# Nanobody variants against ribosomal protein L14

The target is eukaryotic 60S ribosomal protein L14.

Target sequence: MGFTRFVEVGRVVLINFGPDAGKLATIIDIVDGKRVLIDGPQSVTGIHRQVIGLRRVALTDIVVQKLPRNATQKNLLKAWTEQNTLESWKATAWAKKIQAKTARANLSDFDRFQVMVAKKQRSKIISDKLAQLA

Starting nanobody, numbered sequentially along the chain: DVQLVESGGGLVQPGGSLRLSCAASGFDFLYYYMGWFRQAPGKEREFIGTIVYNGSQSWYAVSEKGRFTISRDNSKNTLYLQMNSLRPEDTAVYYCARVNPGNYDGSADYWGQGTLVTVSS

Folding the sequences together gives this model.
């Protein structure tokens, strides 16, 4: 049956091929039925703004919300940081599996902290929204 | 070209304090996560902590809990490490690093040359 992840502005993708394989990027515009414009943002993932074929990426469950088409790197970075996009990715089983295969001893504490921060901030966001509804 | 230049290292007595600085150039500093690492003689490079591009959050290695504080001044393109309650085992070369936290092959892509901190009586 059909895929539940749509190709859309804000969708976070994982690159499947080439020297950038395994790096994340964000769809910032749709070029046509086969190609999208991506940006890492570069300062977070190292992926510069470029057109890529959809066959070269895997769609994740993560979507940057309210991202305008062709957002600047500055605004994309701000959105990733405010929405804890990287932390949300690193908390997934998919990301943990990749990390286990490529672990760097010097940075393992950093990755654990990022996951813990995402879980705490997600809980706070939910709690704050529930309080607003009350 | 990306340059990271650490300064402020030196000899300090146990229990003392020291503030390290890292001057950054060659890139848009305000858009990057930054980190501090250290390497003691004969040991592997060890993570100390990292700070978000805008300075709003920082994360530290468990072993450094409460003694070290990372800060940044984006108007001066400068990263800082405040070290308190220093111990002889903190003796190491301290490195400033530019961090790409989304890469799982390593979070740092550029390093400074380091500044030596010696904690000794």
């Amino acid at each position: 049956m059909g895929f539940t992840r749509f190709v859309e502005v804000g969708r976070v993708v994982l690159i499947n091929f080439g020297p950038d394989a395994g790096k994340l990027a964000t769809i910032i515009d749709i070029v046509d039925g086969k190609r999208v414009l991506i940006d890492g943002p570069q300062s977070v993932t190292g992926i510069h703004r470029q057109v890529i074929g959809l066959r070269r990426v895997a769609l994740t469950d993560i979507v940057v919300q309210k991202l305008p088409r062709n957002a600047t790197q500055k605004n994309l970075l701000k959105a990733w940081t405010e929405q804890n996009t990287l932390e949300s990715w690193k908390a997934t089983a998919w990301a943990k599996k990749i990390q286990a295969k490529t672990a760097r001893a010097n940075l393992s504490d950093f990755d654990r902290f990022q996951v813990m921060v995402a879980k705490k901030q997600r809980s706070k966001i939910i709690s704050d929204k529930l309080a607003q509804l009350a | 070209d990306v340059q990271l230049v650490e300064s402020g290292g030196g000899l300090v007595q146990p229990g003392g304090s020291l503030r390290l600085s890292c001057a950054a150039s060659g890139f848009d500093f305000l858009y990057y996560y930054m980190g501090w690492f250290r390497q003691a003689p004969g040991k592997e490079r060890e993570f100390i902590g990292t700070i978000v591009y805008n300075g709003s959050q920082s994360w530290y290695a468990v072993s450094e809990k409460g003694r070290f504080t990372i800060s940044r001044d984006n108007s001066k393109n400068t990263l800082y490490l405040q070290m308190n309650s220093l111990r002889p085992e903190d003796t190491a070369v301290y490195y400033c690093a530019r961090v790409n936290p989304g890469n799982y092959d390593g979070s740092a892509d550029y390093w400074g040359q380091g500044t030596l901190v010696t904690v000794s009586s």

All structures and changes in binding described here come from computation, not measurement.

## Trial 1

The binder's tyrosine 32 goes to threonine and tryptophan 59 to methionine. The original rings rest against target Ser43 and Phe113, respectively. If these mutations are introduced, the predicted verdict is severe impairment. No reliable pose emerges. Either ring may be an anchor, and the start remains the parent sequence.

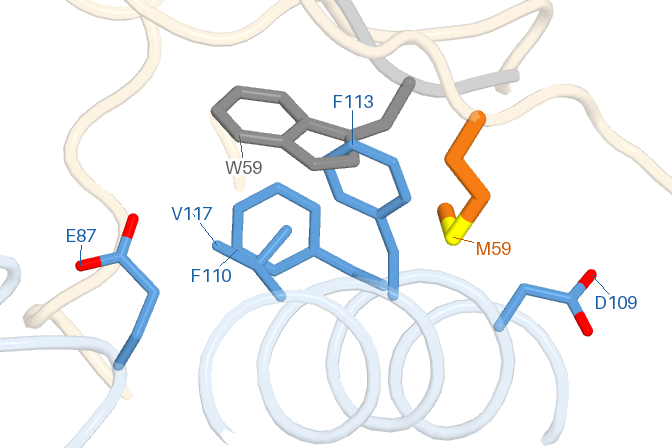
Tryptophan 59 to methionine near target Phe110 and Phe113, with the old side chain gray, the new one orange and target residues blue. In every panel, a dashed line is a polar contact in that particular model; only those that persist from model to model count as bonds in the text.

## Trial 2

Glutamine 57, a CDR2 residue with no lasting target contact, changes to arginine. As long as this mutation is included, the binder is expected to outbind the parent sequence. In a shifted pose, Arg57 hydrogen-bonds to target Asn84 and forms a salt bridge with Glu87. Its reach and positive charge probably explain the gain, and it is carried forward.

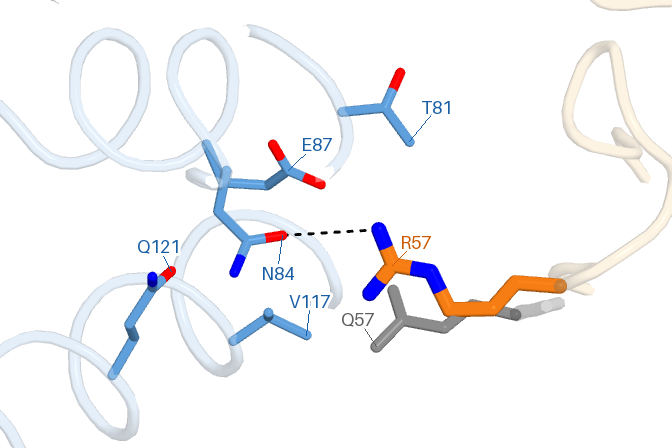
Glutamine 57 to arginine, near target Thr81, Asn84 and Glu87.

## Trial 3

In CDR3, asparagine 100 goes to leucine and proline 101 to alanine. Asn100 grazes target Ser43, Val44 and Gly46, while Pro101 lies against Val44, Leu86 and Phe110. The variant complex is predicted to bind about as tightly as that of the parent sequence, which stays.

Leu100 settles against target Ser43 and Val44. Ala101 keeps Phe110 and a backbone bond to Lys90, but trades packing against Val44 and Leu86 for a backbone bond to Val44. Gains and losses may cancel.

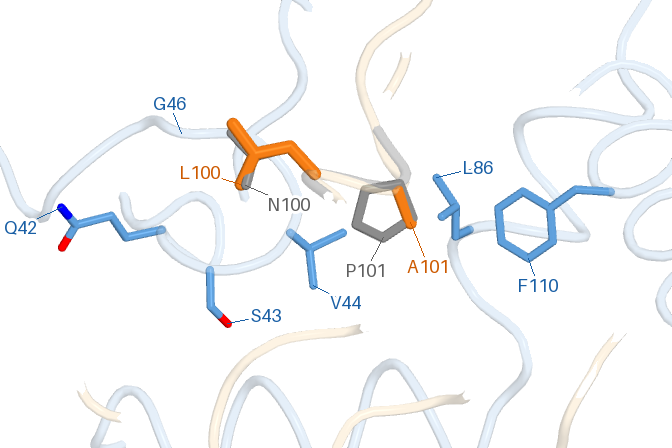
Asparagine 100 to leucine and proline 101 to alanine, near target Ser43, Val44 and Leu86.

## Trial 4

Tryptophan 59 goes to serine and tyrosine 104 to glutamate. Trp59 contacts target Phe110 and Phe113, while Tyr104 hydrogen-bonds to target Trp89 and lies along Ile98, Gln99 and Thr102. With both introduced, the forecast is much weaker binding. The model cannot place the variant reliably, plausibly because polar replacements suit these largely nonpolar patches poorly. Neither is kept.

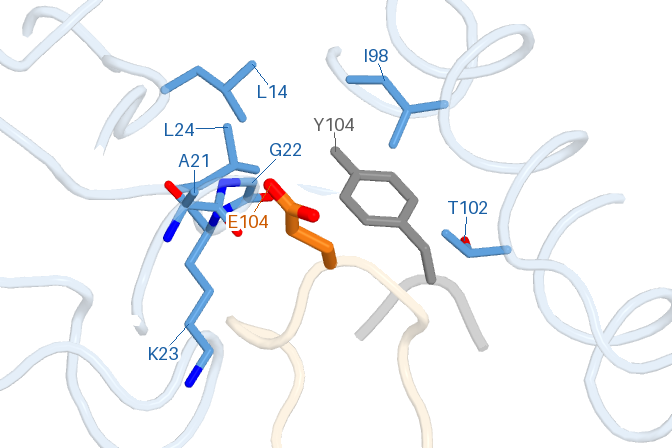
Tyrosine 104 to glutamate, overlaid on the earlier pose near target Lys23, Ile98 and Thr102.

## Trial 5

Glycine 102 goes to tryptophan and tyrosine 104 to lysine. Gly102 bonds backbone to backbone with target Val44, and Tyr104 occupies the patch around target Trp89 and Ile98. While it carries this pair, the binder is predicted to fall far short of the parent sequence. No dependable pose forms, and both are dropped. Tryptophan may crowd the backbone pairing, or lysine may poorly replace the ring.

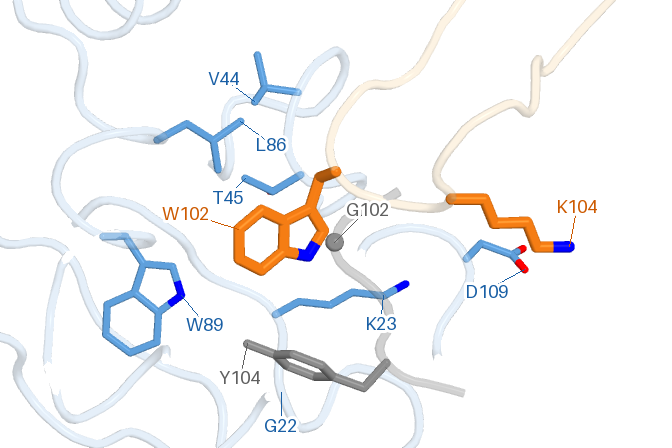
Glycine 102 to tryptophan and tyrosine 104 to lysine, near target Lys23, Val44 and Trp89.

## Trial 6

Asparagine 100, which brushes target Ser43, Val44 and Gly46, changes to threonine. The modelled complex binds far less tightly than that of the parent sequence. The binder sits differently, and Thr100 holds no stable contact. Losing such light contacts hardly explains the drop, though threonine's branching near the backbone might disturb CDR3. The mutation is discarded.

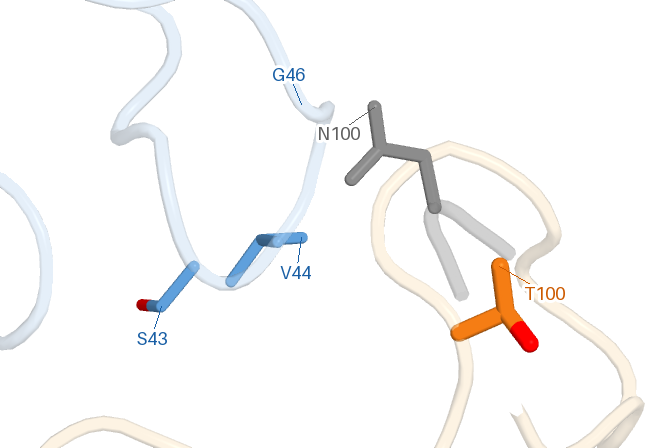
Asparagine 100 to threonine, near target Ser43, Val44 and Gly46.

## Trial 7

Leucine 30 goes to aspartate and asparagine 100 to phenylalanine. Leu30 in CDR1 has no steady partner, and Asn100 only skims the target around Val44. If both are introduced, the predicted verdict is a large improvement.

The pose shifts, and Asp30 and its neighbor Asp28 form salt bridges with target Lys74. Phe100 covers target Gln42, Ser43, Val44 and Gly46, while binder Tyr31 gains contacts with Gln42 and Ser43. Charge pairing and broader packing may both contribute, and both mutations join the parent sequence.

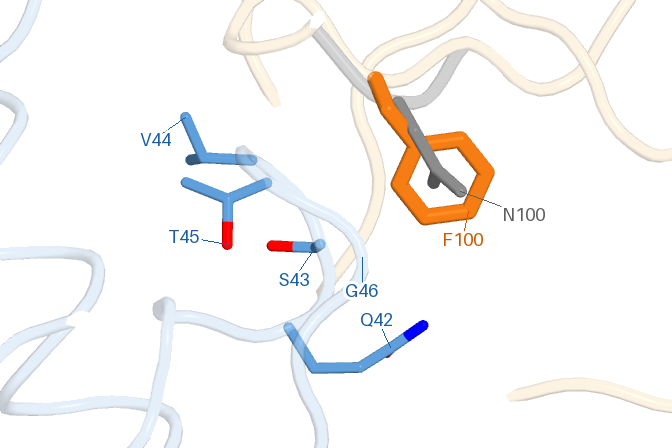
Asparagine 100 to phenylalanine near target Gln42 through Gly46, with the old binder overlaid on the new pose.

## Trial 8

Tyrosine 33 goes to phenylalanine and tyrosine 53 to proline. Tyr33 lightly touches target Ser43, Val44, Leu77 and Thr81, and Tyr53 leans on the last two. As long as both are included, the binder is expected to underperform the parent sequence. In a shifted pose, Phe33 meets target Val44, while Pro53 retains only Leu77. Proline's smaller surface or rigid backbone may be responsible. Neither is kept.

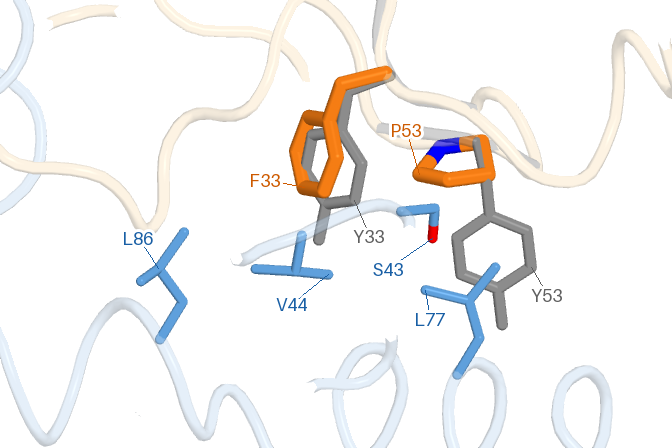
Tyrosine 33 to phenylalanine and tyrosine 53 to proline near target Val44 and Leu77, with the old binder overlaid on the new pose.

## Trial 9

Proline 101, now nestled against target Val44 and Leu86, changes to alanine alone. The resulting complex is predicted to bind less tightly. Ala101 makes backbone bonds to target Val44 and Lys90 but loses the packing, and the shifted binder loses contacts from Tyr31 and Phe100 to target Gln42. Proline probably braces the loop and is retained. Leu100 may have masked this cost in trial 3.

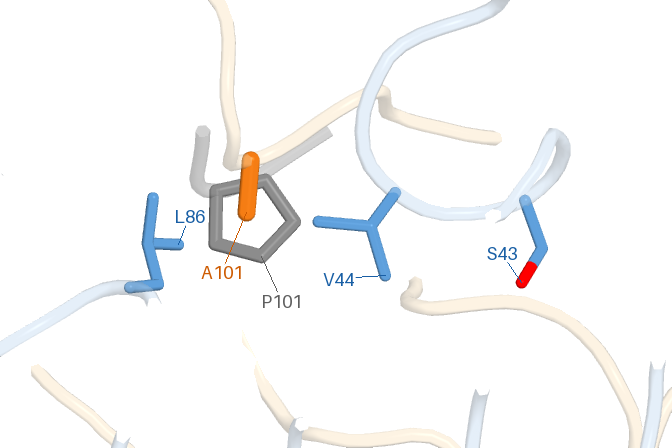
Proline 101 to alanine, near target Ser43, Val44 and Leu86.

## Trial 10

Aspartate 30, paired with target Lys74, goes to glutamate, and tyrosine 104, now against target Gln99, to tryptophan. With both introduced, the forecast is a large loss of binding. Trp104 touches target Ala95 and Gln99, but the pose shifts, both Lys74 salt bridges vanish and binder Tyr31 loses contacts. Either larger side chain could be displacing CDR1, and both are dropped.

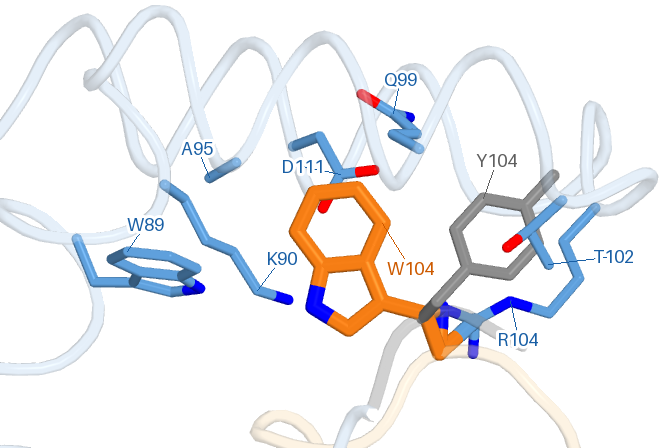
Tyrosine 104 to tryptophan near target Ala95 and Gln99, with the old binder overlaid on the new pose.

## Trial 11

Aspartate 30 goes to threonine and tyrosine 33 to leucine. Asp30 pairs with target Lys74, while Tyr33 grazes the surface around target Val44 and Leu77. While it carries these mutations, the binder is predicted to trail the parent sequence badly. No trustworthy pose results, so the lost charge is only a plausible cause. Neither is kept.

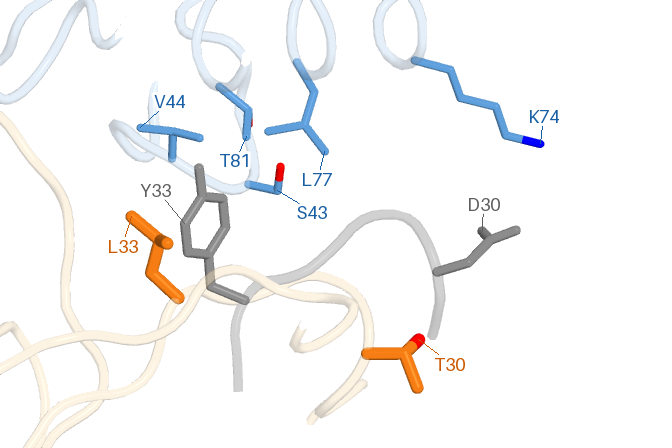
Aspartate 30 to threonine and tyrosine 33 to leucine, near target Val44, Lys74 and Leu77.

## Trial 12

Phenylalanine 100, spread across target Gln42, Ser43, Val44 and Gly46, changes to serine. The modelled complex binds less tightly than that of the parent sequence. The binder adopts another pose, where Ser100 finds no lasting partner. This suggests that the ring's broad surface matters in its own right, and Phe100 stays.

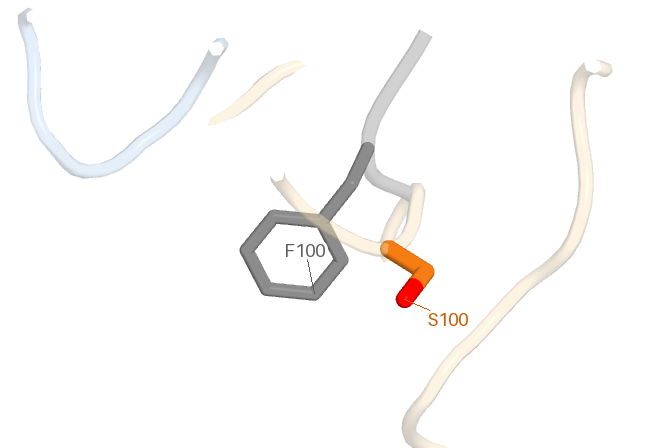
Phenylalanine 100 to serine, with the old binder overlaid on the new pose and no target residue near enough to draw.

## Trial 13

Tyrosine 31 goes to leucine and arginine 57 to threonine. Tyr31 hydrogen-bonds to the target's Gln42 backbone and contacts Ser43, Gln73, Lys74 and Leu77, while Arg57 engages target Asn84 and Glu87. If both are introduced, the predicted verdict is severe impairment.

Leu31 still meets target Lys74 and Leu77 but loses the Gln42 bond, and Thr57 disengages. New contacts with target Phe110 in the shifted pose apparently cannot offset these losses. Both mutations are discarded.

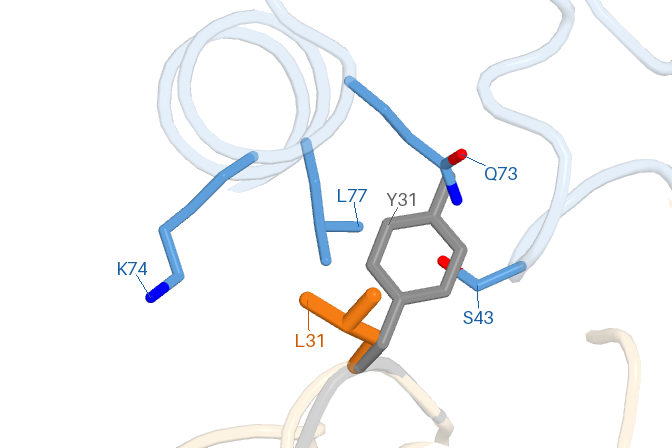
Tyrosine 31 to leucine near target Ser43, Lys74 and Leu77, with the old binder overlaid on the new pose.

## Trial 14

Tyrosine 31, which spans target Gln42 and the Lys74 helix, changes to isoleucine alone. As long as this is included, the binder is expected to underperform the parent sequence. Ile31 keeps target Ser43 and Leu77, but the pose shifts, and the Gln42 bond and both Lys74 salt bridges disappear. Tyrosine's ring and hydroxyl likely position CDR1, and it stays.

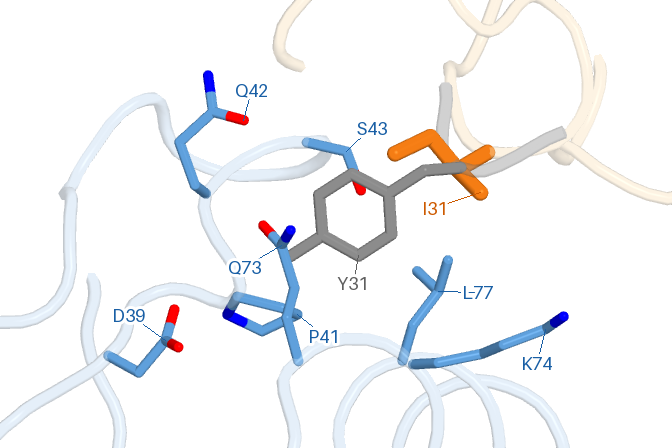
Tyrosine 31 to isoleucine, near target Gln42, Ser43, Lys74 and Leu77.

## Trial 15

Valine 52 goes to asparagine and tyrosine 53 to tryptophan. Val52 grazes target Thr81, and Tyr53 rests on target Leu77 and Thr81. The variant complex is predicted to bind more tightly than that of the parent sequence.

In a shifted pose, Trp53 lies along target Lys74, Leu77 and Lys78 and hydrogen-bonds to Thr81. Asn52 remains peripheral, and binder Asp28 loses its salt bridge. The larger ring may suit this helix, though neither mutation is tested alone. Both are kept.

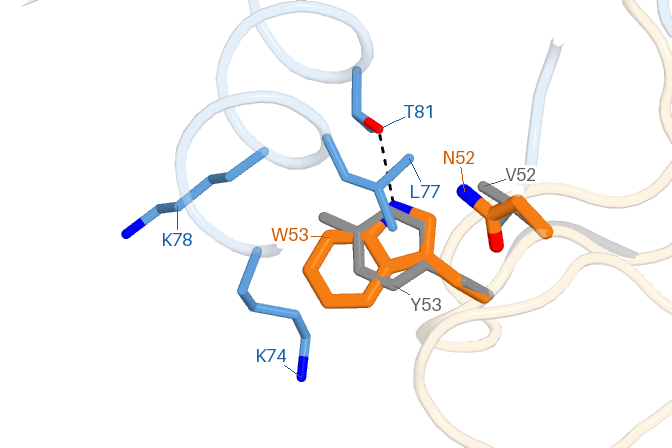
Valine 52 to asparagine and tyrosine 53 to tryptophan near target Lys74, Leu77, Lys78 and Thr81, with the old binder overlaid on the new pose.

## The final design and the target's preferences

The best design combines Asp30, Asn52, Trp53, Arg57 and Phe100. It is predicted to bind far better than the start, with a confidently modelled interface.

Final sequence: DVQLVESGGGLVQPGGSLRLSCAASGFDFDYYYMGWFRQAPGKEREFIGTINWNGSRSWYAVSEKGRFTISRDNSKNTLYLQMNSLRPEDTAVYYCARVFPGNYDGSADYWGQGTLVTVSS

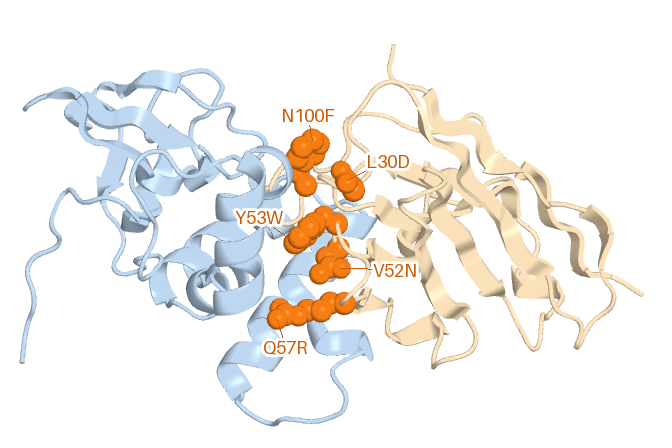
The final complex, with the target pale blue, the binder pale orange and side chains that differ from the start as orange spheres.

The predictions favor two charge pairs: binder Asp30 with target Lys74, and binder Arg57 with target Glu87. They also favor broad aromatic side chains, with Tyr31 and Phe100 against the target's Gln42 region and Trp53, alongside Asn52, against its Leu77 helix. Pro101 suits the nonpolar patch at target Val44 and Leu86. The binder's Tyr32, Trp59, Gly102 and Tyr104 look worth preserving, although that evidence comes only from paired mutations.

The predictions disfavor threonine or serine at binder position 100, aliphatic replacements at 31, and combinations that remove either charge pair or strip aromatic rings from the interface.